Fitting an antibody to a Pseudomonas adhesin

How can an antibody grip a surface rich in long, flexible, positively charged side chains, with a few acids among them? The target is an adhesin from an unclassified Pseudomonas, possibly a single domain of it. All structures here are predictions, and every verdict on binding is computed from them, not measured.

Target: MTGQLTSLRKNFDVKNTNGGISARLNAEPYLSNGRPSDNIALIVTFNRKRLTVDAEQVISELDGRLGKRVGLEVAAADIPDGYQPGDYFGSVHMIFEALAP

Starting antibody Fv: VH: DVQLQESGPSLVKPSQTLSLTCSVTGDSITSDYWSWIRKFPGNRLEYMGFVDYDGSAFYNPSLKSRISITRDTSKNQYYLDLNSVTTEDTATYYCANDDLDYWGQGTLVTVSA VL: DIVLTQSPATLSVTPGNSVSLSCRASQSIDKDLHWYQQKSHESPRLLIKYATTLESGIPSRFSGSGSGTDFTLSINSVETEDFGMYFCQQMYMRPETFGGGTKLEIK

Predicted structure:
């Protein structure tokens, strides 16, 4: 019935001496137990911005040049009735691009 | 120049719902994540949860069945509802942004019969 | 949950002297630790982000050090306005947790 997955957080020092940084997901991420109807969508947030398959600037030019410590968080989307049992696994593929001025 | 201010009753009876409002000025609540933190007698702090810029909420698992955090963007306010309170819920309640560098002044809520 | 243990619980100091406050984590949290000050009848005030980064507007007599599990807040030449409670907080994983606090008081 219910099991709440703990979100994973990892903080990173980021820097781009030439400017900002953009990020996107290669595809919408999920966890699978082998049954597609049980898939659990993942919400990926970098520097407090939710990532999608569309590129978005996630580090400003100023912050990139100065360097900043920012968070990457991966969380399972809430499901009102909880998650189905099973061993879940999946992967998150992120693409970061150093932006030029 | 972001300012946060808590408001609500200072006394709540056991088994009732504790309801607090945080009013935010100087910024739109759609531009940040907004948190509730409480401080118990004896100086223990507990992070209760937050509401994000799209209205989704995260709750400390210790409170999940009893807590609700919501918002009203037209009033630039967000809310705490804590159900089924006991005397153990007596604390000073703070609203804050997610980075916890802007805090409200805090409001003491006493749960007593 | 990650437990943060602060010591000592109370630290008495004469103004002008220097002090160090300890925060120990139950597991490695990299440098993902913040320090707060809270004076009587006031809200907490962020002093140090990510173990070592002094927040804007905080006097330079405050400094932070440490990584992994052991962290220290140092106050060089304590001033009378520094008395109050000090808390550490981890932001390595949710739920964010706080230490039990150290009370800094006049000797």
């Amino acid at each position: 019935m219910t099991g709440q997955l703990t979100s994973l957080r990892k903080n990173f020092d980021v820097k781009n001496t030439n400017g900002g940084i953009s990020a996107r997901l290669n595809a919408e991420p999920y966890l699978s137990n082998g049954r597609p109807s049980d898939n659990i969508a993942l919400i990926v947030t970098f520097n407090r911005k939710r990532l999608t398959v569309d590129a978005e600037q996630v580090i400003s030019e100023l912050d990139g040049r100065l360097g900043k410590r920012v968070g990457l968080e991966v969380a399972a989307a809430d499901i009102p009735d909880g998650y189905q049992p099973g061993d879940y696994f999946g992967s998150v593929h992120m693409i970061f691009e150093a932006l030029a001025p | 120049d972001v300012q946060l201010q808590e408001s609500g009753p200072s006394l709540v009876k056991p088994s009732q719902t504790l309801s607090l409002t945080c009013s935010v000025t100087g910024d739109s609540i759609t531009s940040d994540y907004w948190s509730w933190i409480r401080k118990f007698p004896g100086n223990r702090l507990e992070y209760m949860g937050f509401v994000d810029y799209d209205g989704s909420a995260f709750y400390n698992p210790s409170l999940k069945s009893r807590i609700s955090i919501t918002r009203d963007t037209s009033k630039n306010q967000y809310y705490l509802d804590l159900n089924s309170v006991t005397t153990e819920d007596t604390a000073t309640y703070y609203c804050a942004n997610d980075d916890l560098d802007y805090w409200g002044q805090g409001t003491l809520v006493t749960v007593s019969a | 949950d990650i437990v943060l243990t602060q010591s000592p619980a109370t630290l008495s100091v004469t103004p002008g002297n220097s002090v160090s406050l300890s925060c120990r984590a139950s597991q490695s949290i990299d440098k993902d630790l913040h320090w707060y000050q809270q004076k009587s009848h006031e809200s907490p005030r962020l002093l140090i982000k990510y173990a070592t980064t002094l927040e804007s507007g905080i006097p330079s007599r405050f400094s932070g050090s440490g990584s992994g599990t052991d962290f220290t807040l140092s106050i060089n030449s304590v001033e009378t306005e520094d008395f109050g409670m000090y808390f550490c907080q981890q932001m390595y994983m949710r739920p964010e947790t706080f230490g039990g606090g150290t009370k800094l008081e006049i000797k």

Numbering is sequential along each chain. Antibody residues are marked VH or VL, and unmarked residues are the target's. The site includes R9, K10, N11, D13, I43, T45, R69 and E73 on strands, with R48 and R50 in loops. Each mutant is made from, and compared with, the best design so far, called the parent sequence.

Problem: What follows from three VL replacements, M to F at position 91, Y to I at 92 and R to Y at 94?

Solution: Predicted binding is far weaker, with no reliable pose. In the parent sequence, the VL M91 backbone hydrogen-bonds to R9 and N11, VL Y92 grazes R9, and VL R94 forms a salt bridge with E73. Losing that bridge may matter, but the replacements cannot be separated.

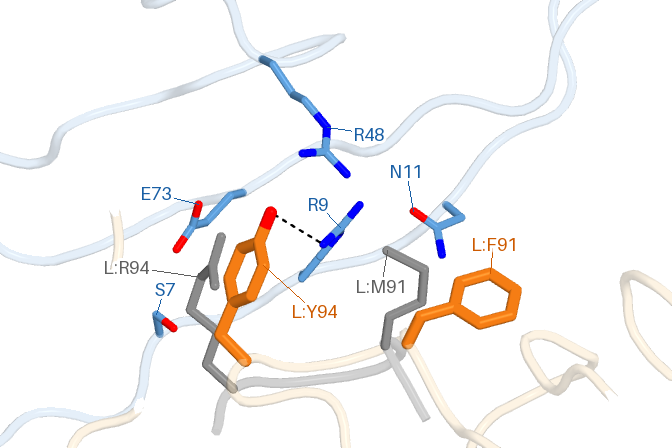
VL R94Y and M91F near R9, N11 and E73, with old side chains gray, new ones orange and target residues blue. Each close-up shows one of several predicted models, with close polar atoms joined by dashes; the description keeps to bonds found in a majority of the models.

Problem: What does D to N at VH position 32 do?

Solution: The calculation strongly disfavors it and finds no dependable placement. Asparagine keeps the shape of VH D32 but lacks the charge for its salt bridge to R48, which this parent sequence appears to need.

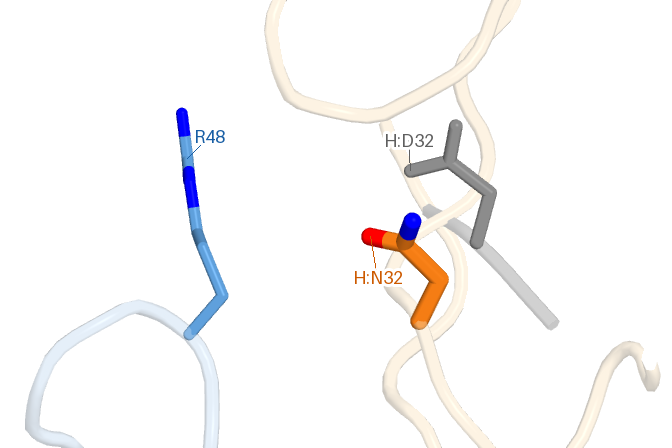
VH D32N beside R48.

Problem: How does a mutant fare with Y to S at VH position 33, Y to L at VH 53 and R to Y at VL 94?

Solution: Computed binding drops sharply, leaving the pose uncertain. VH Y33 originally rests against R48, VH Y53 brushes R48 and R50, and VL R94 pairs with E73. Lost packing, lost charge or both could be responsible.

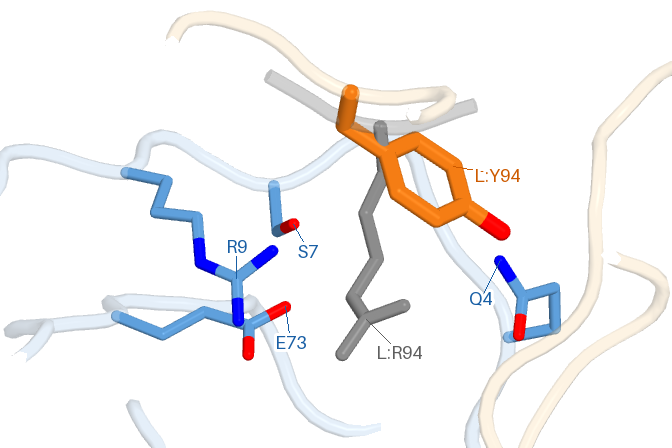
VL R94Y with Q4, S7, R9 and E73.

Problem: What happens with M to A at VL position 91, in CDR-L3?

Solution: The modelled interface improves, and this mutant becomes the parent sequence. The hydrogen bonds to R9 and N11 persist because they come from the backbone. A smaller side chain may let the loop settle more easily, though the contacts themselves show no gain.

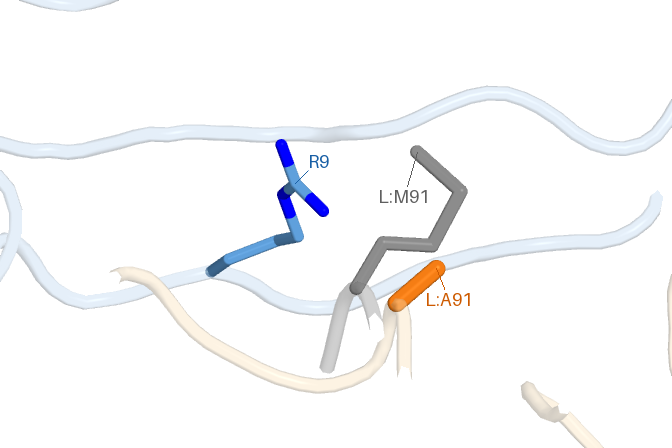
VL M91A beside R9.

Problem: What comes of S to D at VH position 56, Y to H at VH 59 and Y to D at VL 92?

Solution: They are predicted to impair binding severely, and no credible pose emerges. The old residues only skim the target: VH S56 at R50, VH Y59 at G3 and Q4, and VL Y92 at R9 and N11. Such light contacts do not explain the loss.

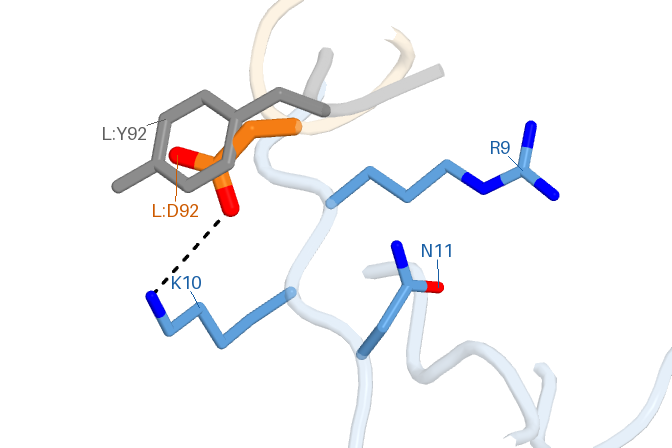
VL Y92D with R9, K10 and N11.

Problem: What is the effect of R to I at VL position 94?

Solution: Predicted binding is much weaker, without a trustworthy pose. VL R94 lies against R9, a like charge, while bridging to E73. Isoleucine removes both repulsion and bridge, suggesting that the bridge and long side chain outweigh the repulsion.

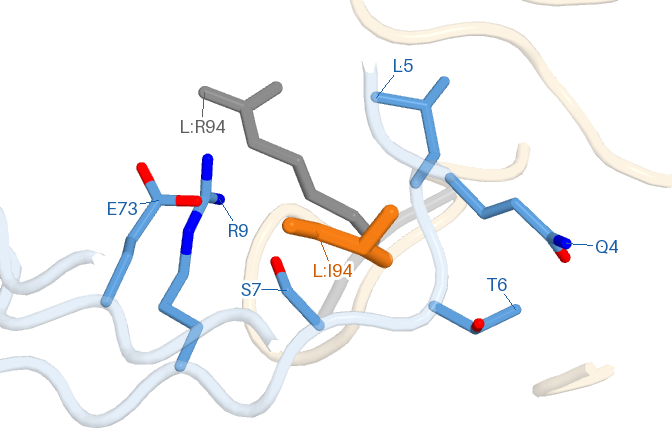
VL R94I laid onto the earlier pose, with S7, R9 and E73.

Problem: How does Y to E at VH position 59 turn out?

Solution: Computed binding goes down. The tyrosine lightly touches G3 and Q4, whereas glutamate keeps no lasting contact, and the pose shifts. The new charge seems to find no partner.

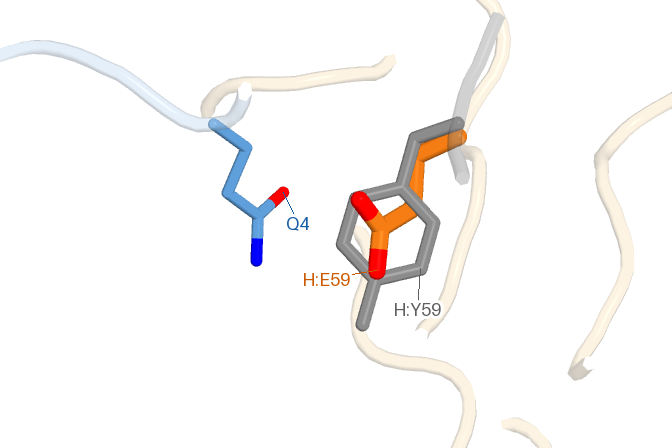
VH Y59E near Q4, with the old binder laid onto the new pose.

Problem: What results from Y to W at VL position 50, in CDR-L2?

Solution: The calculation favors it, and it is carried forward. Tyrosine packs against R69, while tryptophan reaches both R69 and N11. Its broader ring plausibly suits the flat guanidinium and amide groups.

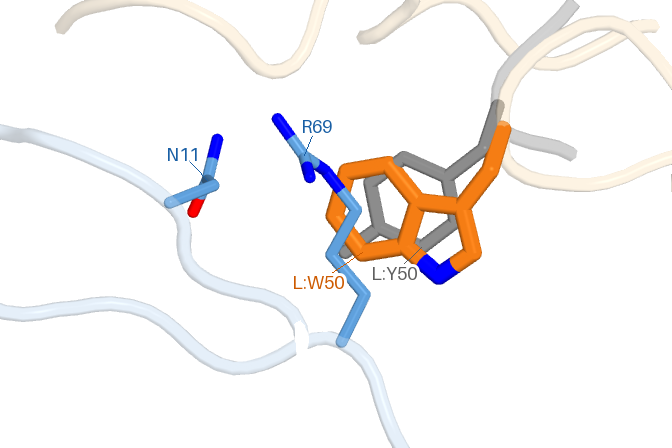
VL Y50W with N11 and R69.

Problem: What about D to W at VL position 32, in CDR-L1?

Solution: The modelled interface deteriorates greatly, and the antibody has no convincing placement. VL D32 hydrogen-bonds to N11 and forms a salt bridge with R69. Tryptophan lacks that charge and is probably too bulky.

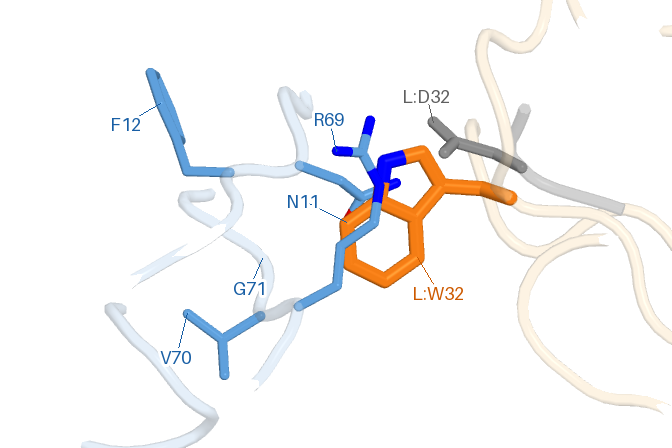
VL D32W laid onto the earlier pose, with N11, F12 and R69.

Problem: What does A to D at VL position 91 bring?

Solution: Computed binding falls steeply, with no secure pose. VL A91 meets R9 and N11 through its backbone. Although R9 is positive, a carboxylate here may be poorly accommodated and disturb those hydrogen bonds.

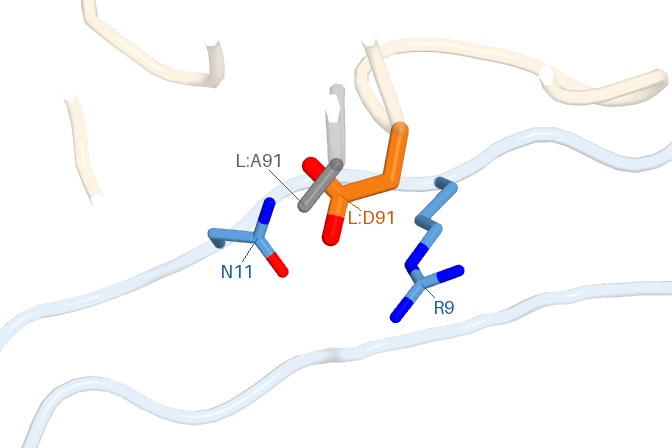
VL A91D with R9 and N11.

Problem: What does D to N at VH position 32 do in the present parent sequence?

Solution: Predicted binding is about unchanged, so the parent sequence stays. VH D32 now only grazes R48, and asparagine makes no steady contact, while VL R94 comes near R48. With the salt bridge already absent, there is apparently little to lose.

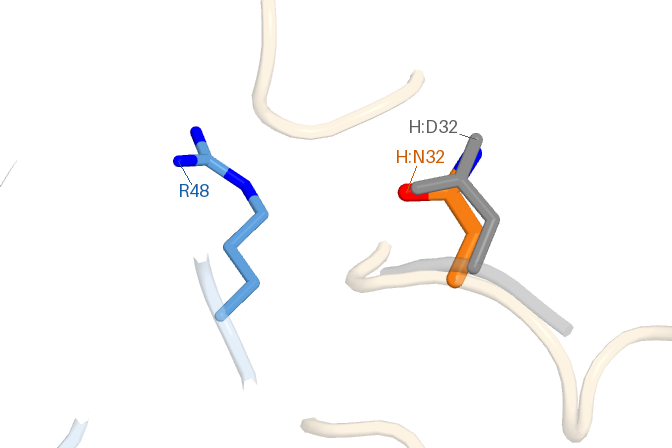
VH D32N near R48.

Problem: What follows from three VH replacements, D to N at position 32, Y to T at 53 and S to L at 56?

Solution: Computed binding goes up, and all three are kept. VH N32 still grazes R48. VH T53 gives up the tyrosine's hydrogen bond to the R50 backbone and brushes R48, while VH L56 newly skims I43. Elsewhere, VH Y33 gains a hydrogen bond to T45, VH D98 gains a backbone hydrogen bond with R48, and VL R94 approaches the like-charged R48. The new bonds may explain the gain, which no single replacement can claim.

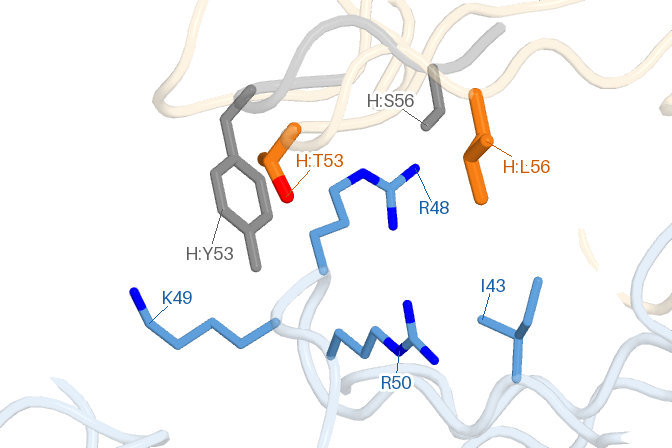
VH Y53T and S56L with I43, R48 and R50.

Problem: How does E to D at VL position 96 fare?

Solution: The calculation is essentially indifferent, and glutamate stays. The shorter acid still bridges to R9, and VL M93 adds a backbone hydrogen bond with R9. Either side-chain length seems adequate.

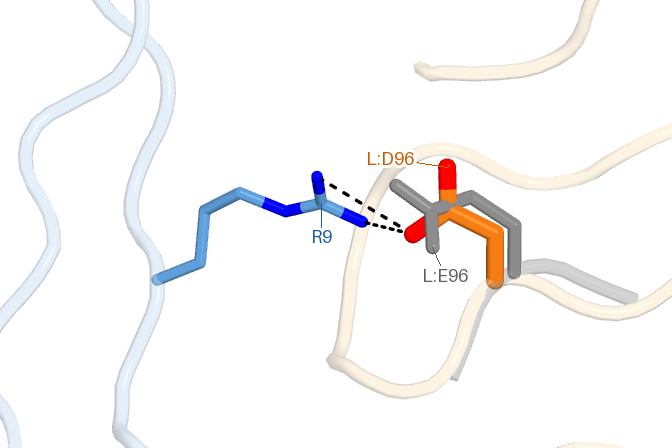
VL E96D beside R9.

Problem: What happens with Y to L at VH position 33, D to N at VH 54 and R to V at VL 94?

Solution: The mutant is heavily disfavored by the calculation. VH L33 still packs against R48 but loses the hydrogen bond and packing with T45. VH N54 grazes R50 as before. VL V94 cannot bridge to E73, and VH D98 loses its salt bridge to R48. Several losses probably add up.

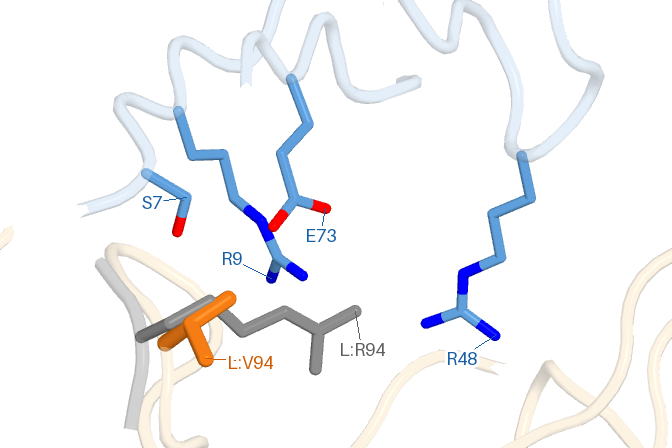
VL R94V with S7, R9, R48 and E73.

Problem: What is the effect of Y to P at VL position 92?

Solution: It is predicted to impair binding greatly. Both residues only brush R9 and N11, but VL D30 trades K10 for R69, and the hydrogen bonds from VH Y33 to T45 and VH D98 to R48 vanish. Proline may reshape the loop and disturb the wider fit.

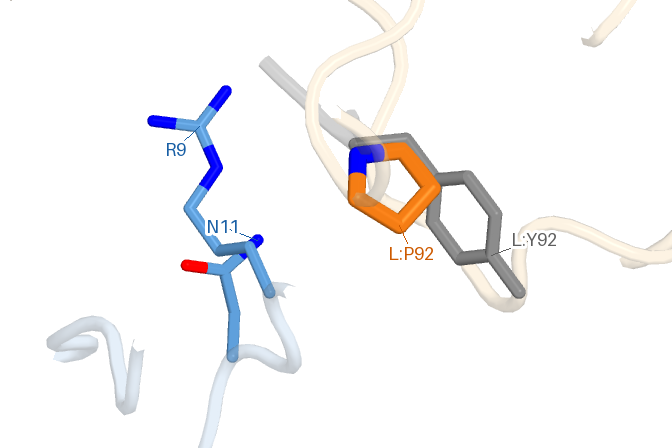
VL Y92P with R9 and N11.

The best design combines VL M91A and Y50W with VH D32N, Y53T and S56L. Its predicted binding is far stronger than the starting antibody's, and its modelled interface is moderately confident.

Final design: VH: DVQLQESGPSLVKPSQTLSLTCSVTGDSITSNYWSWIRKFPGNRLEYMGFVDTDGLAFYNPSLKSRISITRDTSKNQYYLDLNSVTTEDTATYYCANDDLDYWGQGTLVTVSA VL: DIVLTQSPATLSVTPGNSVSLSCRASQSIDKDLHWYQQKSHESPRLLIKWATTLESGIPSRFSGSGSGTDFTLSINSVETEDFGMYFCQQAYMRPETFGGGTKLEIK

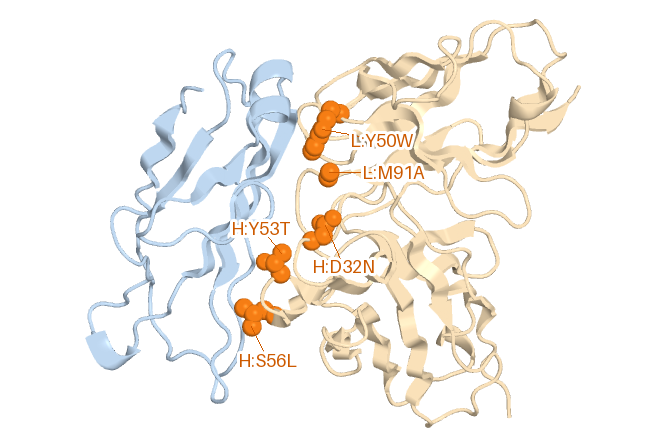
The final complex, with the target pale blue, the binder pale orange and side chains that differ from the start as orange spheres.

The predictions favor charges with definite partners: acids at VH 98 and 99 for R48, VL 30 for K10, VL 32 for R69 and VL 96 for R9, alongside VL K31 for D13 and VL R94 for E73. They also favor tyrosine at VH 33 against T45 and R48, tryptophan at VL 50 across N11 and R69, and a small, neutral residue at VL 91, whose backbone meets R9 and N11. They disfavor a hydrophobic replacement for VL R94, tryptophan at VL 32, proline at VL 92, and acids at VL 91 or VH 59, despite the site's positive charge. The acid at VH 32 appears dispensable only once its salt bridge to R48 is gone.